Researcher: The target is a GlcG/HbpS family heme-binding protein from Rhodococcus: MTHPSALPHEERETLTYLASSLELSTDALNTMIRAATDCAAAAGSTVSVHVVDSSAVSVAYIKMHGAHQGSGALAHDKAWTTASFGGRGTEELGDWLATVDQPTRDAILRRPRFTILPGGVPIWDGEVLVGAVGVSGGPGDVDVACARAALRAIGVAENGK

The starting minibinder is: MKDPNEALERITDVADNLPGLIVIIFFARRPGDTASFTAIDGDEVFSTSDADEFYEYLLEKAR

In silico complex, binder last:
């Protein structure tokens, strides 16, 4: 009895290196940006909203009438930062940076686009990071509230659990 | 335009400088997807799936 069959399982190893990923539908993205801008309007604010996928690649954007110059760039920075640093919101990352040593904090803060300004919120489906929302243009608490409104509108969580 | 992310940054940078417009973008995420670019200027609505056309529209609005 020979054991040549151990070699034929290359096909199984090929299948294990491939994985599917979840992404937000266009309908979900449209629902999210409407909910965020409705929240901003109700708070008397004008904002830009930027949504990225789990690879921090842009998938949706809206600038409201009257949103100040630079709010779009900051909304992008907040979403990018959140997705790029483990699916943690920009306020959470700020709290974490306060606990690290100065060389580590300095190195992270020098990253282009990195920001701890409030308004970056991760999008979790259970333990799977699907993206992040960044909102900018209002007060920090309004920006965060608008990002959270976007998540609530499609029934997703900002914490991976 | 060879890099979609460079096109994105050019478009959103110009849009940032146009506070009078509403700008809405849904990006193409894989080959074969259609992007959607919309600008609203009061009652005027401009929509296209062509990033270069949209960028030129925004540049004309900025003048």
């Amino acid at each position: 009895m020979t054991h040549p069959s151990a070699l034929p399982h290359e096909e199984r190893e090929t299948l294990t290196y491939l994985a599917s990923s979840l992404e937000l539908s266009t309908d979900a993205l449209n629902t999210m940006i409407r909910a965020a801008t409705d929240c901003a309007a109700a708070a008397g604010s004008t904002v830009s909203v930027h949504v990225v996928d789990s690879s921090a690649v842009s998938v949706a954007y809206i600038k409201m009438h009257g949103a100040h110059q630079g709010s779009g760039a900051l909304a992008h920075d907040k979403a990018w930062t959140t997705a790029s640093f483990g699916g943690r919101g920009t306020e959470e990352l700020g709290d974490w940076l306060a606990t690290v040593d100065q060389p580590t904090r300095d190195a992270i803060l020098r990253r282009p686009r990195f920001t701890i300004l409030p308004g970056g919120v991760p999008i979790w489906d259970g333990e799977v990071l699907v993206g992040a929302v960044g909102v900018s243009g209002g007060p920090g608490d309004v920006d965060v509230a608008c990002a959270r409104a976007a998540l609530r509108a499609i029934g997703v969580a900002e914490n991976g659990k | 335009m060879k890099d979609p992310n460079e096109a994105l940054e050019r478009i959103t940078d110009v849009a940032d400088n146009l506070p009078g417009l509403i700008v809405i973008i849904f990006f193409a995420r894989r080959p074969g997807d259609t992007a959607s670019f919309t600008a609203i200027d009061g009652d005027e609505v401009f929509s296209t799936s062509d990033a270069d056309e949209f960028y030129e529209y925004l540049l004309e609005k900025a003048r």

Where do they meet?

Modeller: The binder's first strand pairs with the target strand running from Val59 to Lys63, and its first helix lies by target Tyr61 and Gln69 to Ala73. Every structure and outcome here is a computed prediction, not a laboratory measurement.

Researcher: What does binder Gly20 to Ser do?

Modeller: It is predicted to be tolerated, without gain. Glycine only grazes target His65, while serine hydrogen-bonds to it through the loop's backbone. The starting design remains the reference, our best so far.

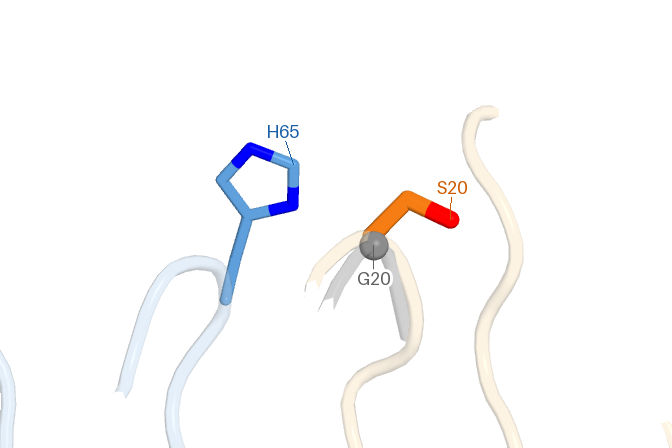
Gly20 to Ser beside target His65, with the old side chain gray, the new one orange and the target blue. Dashes in these pictures mark polar contacts in a single prediction; some don't hold up in repeat predictions, and the text doesn't count them.

Researcher: And Asn17 to Gln, Pro19 to Val and Phe27 to Tyr together?

Modeller: Predicted binding is about the same. Gln17 loses the hydrogen bond to target Gln69, Val19 keeps the loop's backbone bonds and adds contact with target Gly66, and Tyr27 sits as phenylalanine does. None is kept.

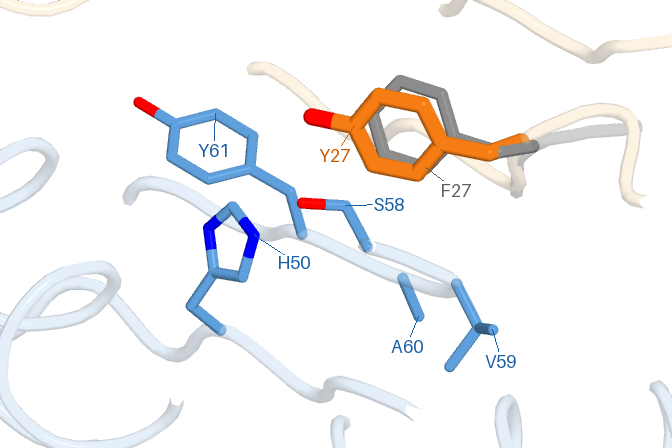
Phe27 to Tyr with target His50 and Ser58 to Tyr61.

Researcher: What about Gly20 to Pro with Ile25 to Trp?

Modeller: Computed binding goes down sharply, and the mutant has no reliable placement. In the reference, Ile25 pairs with target Tyr61 and rests against it. Tryptophan may crowd the paired strands, or proline may strain the loop.

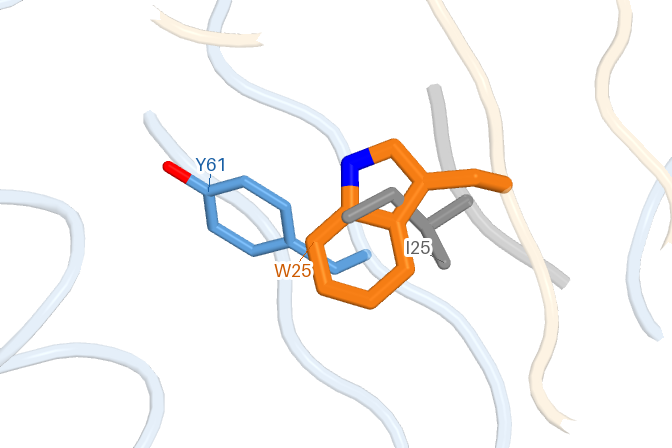
Ile25 to Trp beside target Tyr61.

Researcher: Asp16 to Trp with Ile25 to Thr?

Modeller: The pair is predicted to be very damaging, again leaving the binder's position uncertain. Tryptophan cannot mimic Asp16's hydrogen bonds to the backbone of target Gly72 and Ala73, and threonine offers target Tyr61 less nonpolar surface. Either could be responsible.

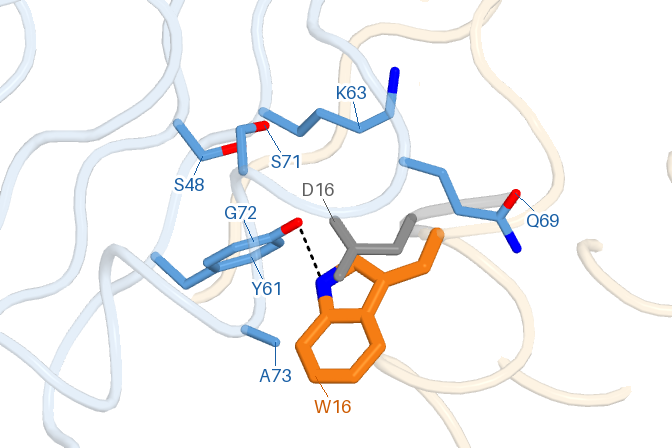
Asp16 to Trp near target Tyr61, Lys63, Gln69, Gly72 and Ala73.

Researcher: How do Thr12 to Ile, Arg29 to Gln and Phe37 to Tyr fare?

Modeller: Predicted affinity rises, making this mutant the reference. Ile12 keeps contact with target Tyr61 and reaches Gly72, while binder Leu8 now meets target His50. Gln29 gives up a salt bridge to target Glu23 but still bonds to target Leu24's backbone. Position 37 stays off the interface. Added nonpolar packing may explain the gain, though no mutation is isolated.

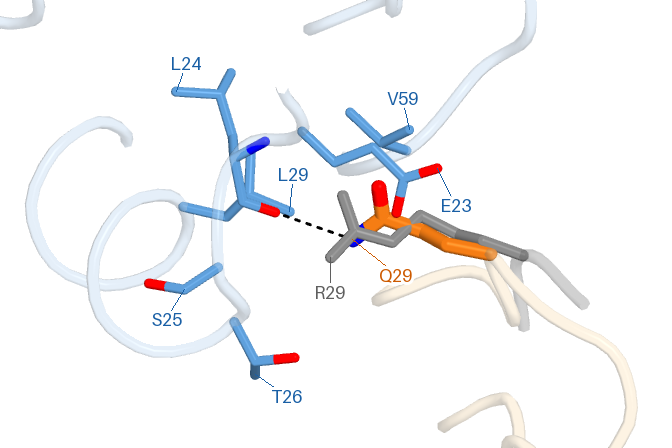
Arg29 to Gln near target Glu23, Leu24 and Val59.

Researcher: On that reference, Leu8 to Ala and Leu21 to Val?

Modeller: They are predicted to boost binding, and both carry forward. Ala8 only brushes target His50, where leucine packs, and Val21 retains the backbone bond to target Lys63. Binder Asp16 gains contact with target Gln69, and binder Phe26 with target Thr26, so smaller side chains perhaps let the binder settle closer.

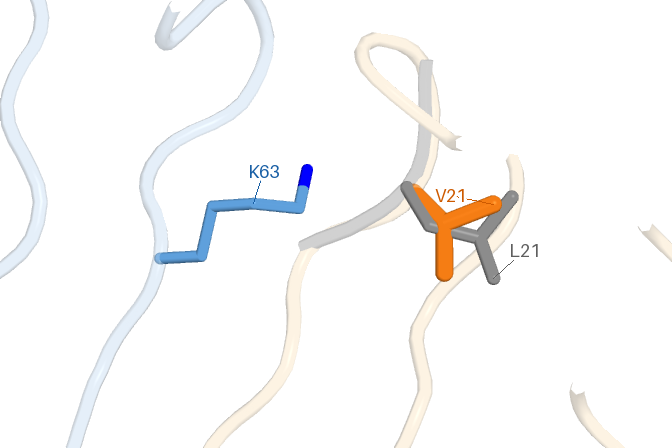
Leu21 to Val beside target Lys63.

Researcher: What happens with Ile22 to Met and Phe26 to Trp?

Modeller: Predicted binding is weaker. Met22 touches target Ile62 instead of His65. Trp26 still covers target Leu29, Asn30, Ile33 and Ala60 but loses Thr26, and binder Arg30 stops packing against target Glu23. The larger ring may fit less well, though methionine could share the blame.

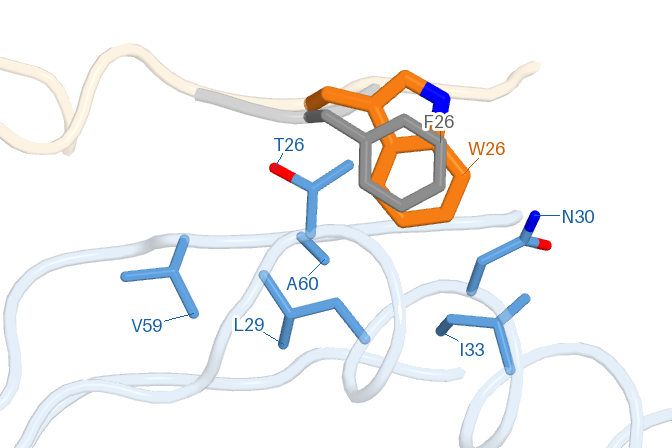
Phe26 to Trp among target Thr26, Leu29, Asn30, Ile33 and Ala60.

Researcher: Asn5 to Glu with Asn17 to Leu?

Modeller: Computed binding holds level, so the reference stays. Glu5 keeps hydrogen bonds to target Ser58, trading the bond to Ala56 for contact with Val57 and Ser58. Leu17 rests on target Gln69 instead of hydrogen-bonding to it.

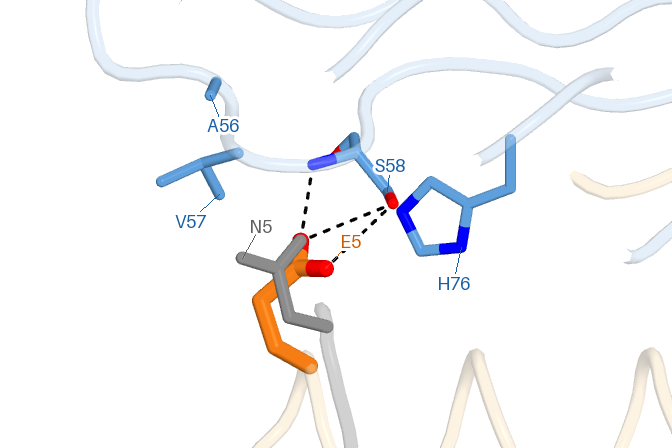
Asn5 to Glu near target Ala56, Val57 and Ser58.

Researcher: And Asn5 to Gly with Phe27 to Pro?

Modeller: Predicted affinity falls steeply. Gly5 loses the bonds to target Ala56 and Ser58. Pro27 loses contact with target Ala60 and the backbone bond to Val59; proline has no amide hydrogen to donate. Binder Phe26 and Arg30 also shed contacts, suggesting that this end of the interface loosens.

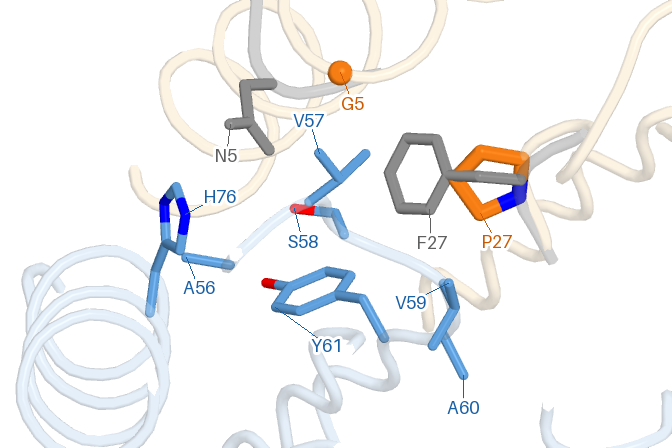
Phe27 to Pro and Asn5 to Gly beside target Ala56 to Tyr61.

Researcher: What of Asp16 to Glu with Asn17 to Leu?

Modeller: These are predicted to be tolerated, but are not kept. Glu16 preserves the bonds to the backbone of target Gly70, Gly72 and Ala73 and adds Ser71, while Leu17 loses its bond to target Gln69. Either acid seems suited to this helix start, where backbone amides are exposed.

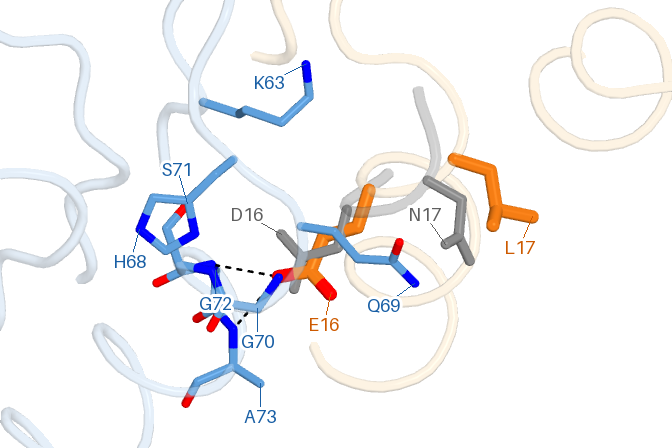
Asp16 to Glu and Asn17 to Leu near target Gln69 to Ala73.

Researcher: Phe26 to Gln with Gln29 to Leu?

Modeller: This mutant is predicted to diminish binding. Gln26 hydrogen-bonds to target Asn30 but abandons the ring's broad, largely nonpolar contact. The binder's new Leu29 touches target Leu29 and Val59 but loses the bond to target Leu24. Both losses plausibly matter.

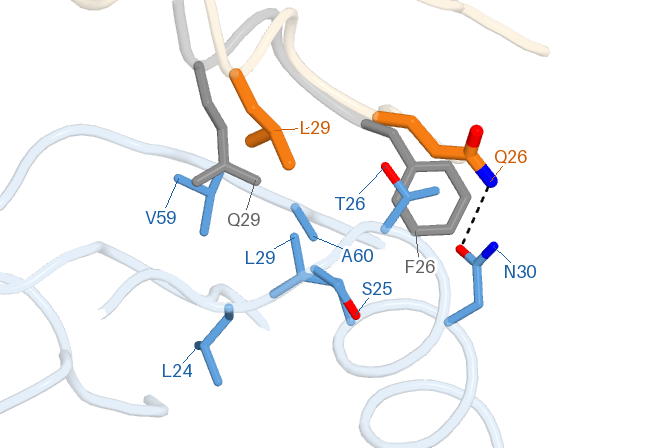
Phe26 to Gln and Gln29 to Leu near target Leu24, Leu29, Asn30 and Val59.

Researcher: Arg10 to Lys alone?

Modeller: Predicted affinity is essentially unchanged. Both are positive and neither makes lasting contact with the target. Arginine stays.

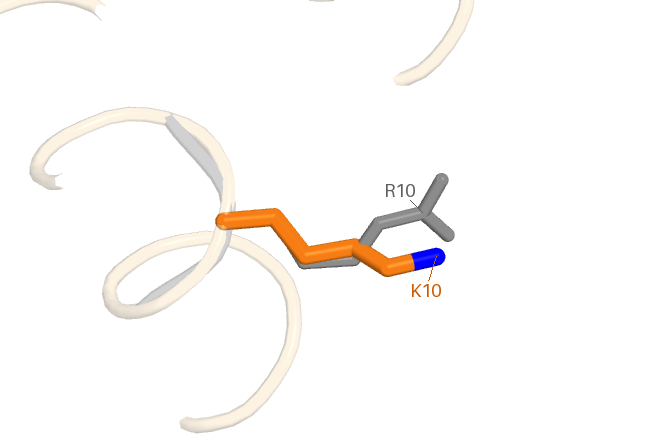
Arg10 to Lys, with no target residue near enough to draw.

Researcher: How about Pro4 to Leu, Pro19 to Trp and Gly20 to Asn?

Modeller: Computed binding goes down. Leu4 loses proline's contact with target Val57. Trp19 keeps the backbone bonds and lies against target His65 and Gly66, and Asn20 hydrogen-bonds to His65. The loss at position 4 may outweigh these additions, or the loop may be strained.

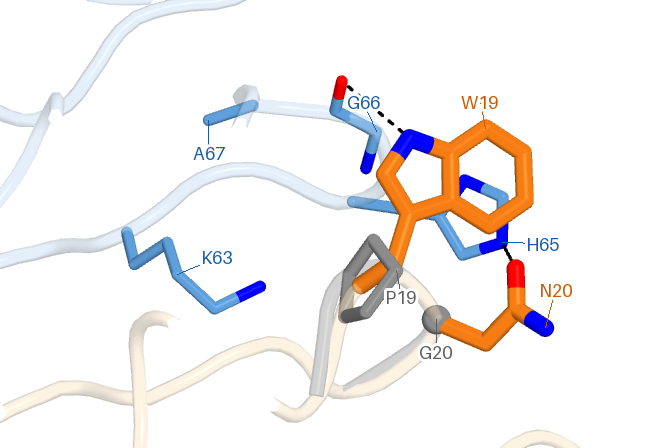
Pro19 to Trp and Gly20 to Asn near target Lys63, His65 and Gly66.

Researcher: And Pro4 to Asn?

Modeller: It is predicted to be advantageous and becomes the reference. Asn4 keeps contact with target Val57 and adds packing and a hydrogen bond at Ser58's backbone, while binder Ile12 reaches target Ala73. This lone mutation earns the credit, probably by anchoring the helix tip with a bond that neither proline nor leucine makes.

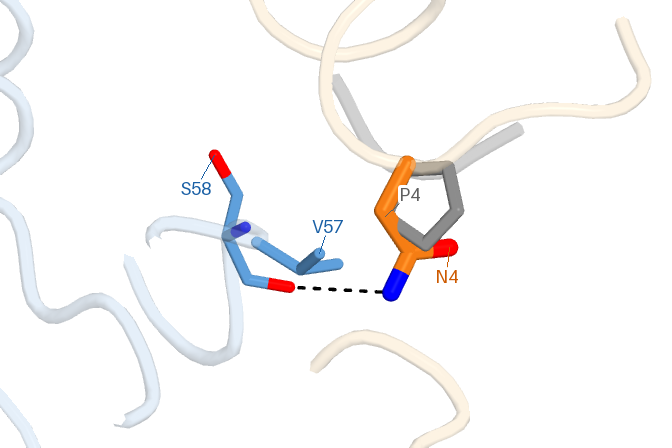
Pro4 to Asn beside target Val57 and Ser58.

Researcher: What about Asn4 to Pro, Ala8 to Leu and Ile12 to Asp?

Modeller: Predicted binding is far weaker. Pro4 loses touch with the target, and binder Asn5 loses its hydrogen bonds. Leu8 meets target Tyr61. Asp12 hydrogen-bonds to Tyr61 and, like Asp16, forms a salt bridge with target Lys63, but loses isoleucine's packing on Tyr61 and Ala73. The helix seems to shift, with both reversions and the new charge as suspects.

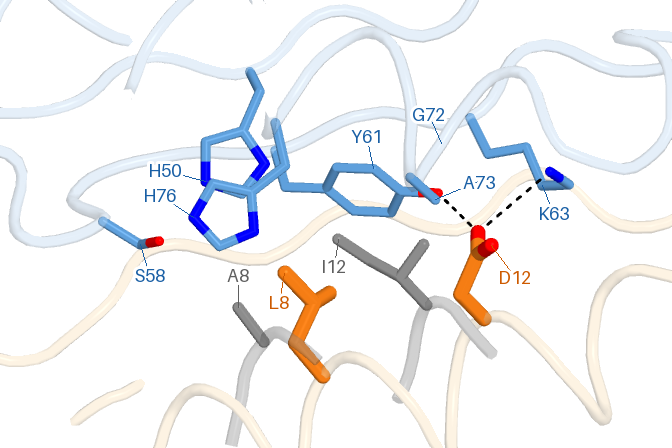
Ile12 to Asp and Ala8 to Leu near target His50, Tyr61, Lys63 and Gly72.

Researcher: Ile24 to Val?

Modeller: Computed binding hardly moves. Valine still reaches target Ile62, so the extra carbon seems dispensable. The reference stands.

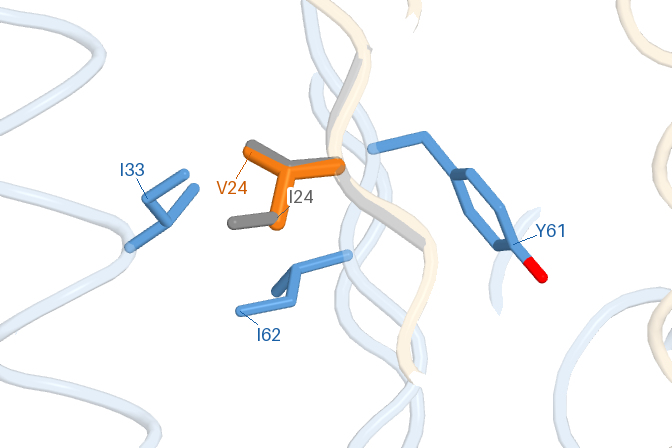
Ile24 to Val near target Ile33, Tyr61 and Ile62.

Researcher: Val23 to Ile with Arg30 to Gln?

Modeller: Predicted affinity stays about level, and neither is adopted. Ile23 keeps the strand pairing and its contact with target Tyr61, adding packing on Lys63. Gln30 replaces the salt bridge to target Glu23 with a hydrogen bond.

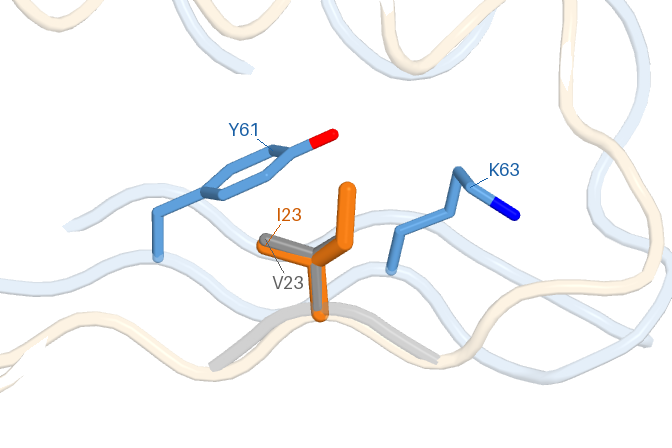
Val23 to Ile beside target Tyr61 and Lys63.

Researcher: Which design is best overall?

Modeller: The one carrying Pro4 to Asn, Leu8 to Ala, Thr12 to Ile, Leu21 to Val, Arg29 to Gln and Phe37 to Tyr. Its predicted binding is far stronger than the start's, with a confidently modelled interface: MKDNNEAAERIIDVADNLPGVIVIIFFAQRPGDTASYTAIDGDEVFSTSDADEFYEYLLEKAR

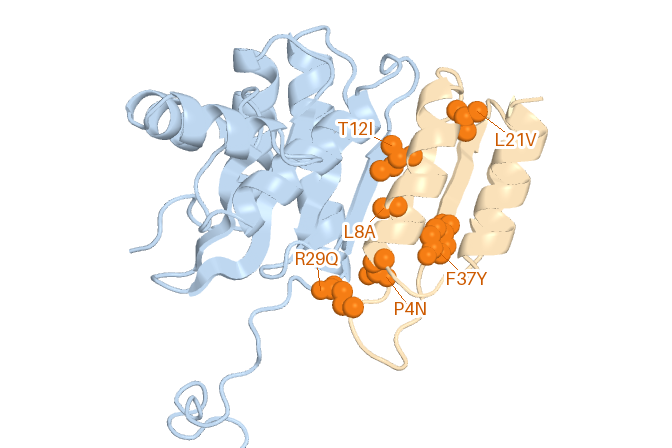
The final complex, with the target pale blue, the binder pale orange and side chains that differ from the start as orange spheres.

Researcher: So what does this target want from a binder?

Modeller: The predictions favor a strand whose backbone, at binder positions 23, 25 and 27, pairs with target Lys63, Tyr61 and Val59. The best design has branched nonpolar side chains at 22 to 25, phenylalanine at 26 against target Leu29, Ile33 and Ala60, and an aromatic ring at 27. Just beyond, polar residues at 29 and 30 reach target Leu24 and Glu23.

Along the binder's helix, they favor asparagine at 4 and a hydrogen-bonding residue at 5 for target Ser58, a small residue at 8, isoleucine at 12 against target Tyr61, and an acid at 16 facing the backbone around target Gly72. Positions 10 and 17 look forgiving.

They argue against proline at 20 or 27, glycine at 5, aspartate at 12, tryptophan at 16 or 19, and much larger or polar replacements at 25 and 26, although each of these appears only alongside other mutations. Extra salt bridges and hydrogen bonds do not reliably raise predicted affinity, especially where they cost nonpolar packing.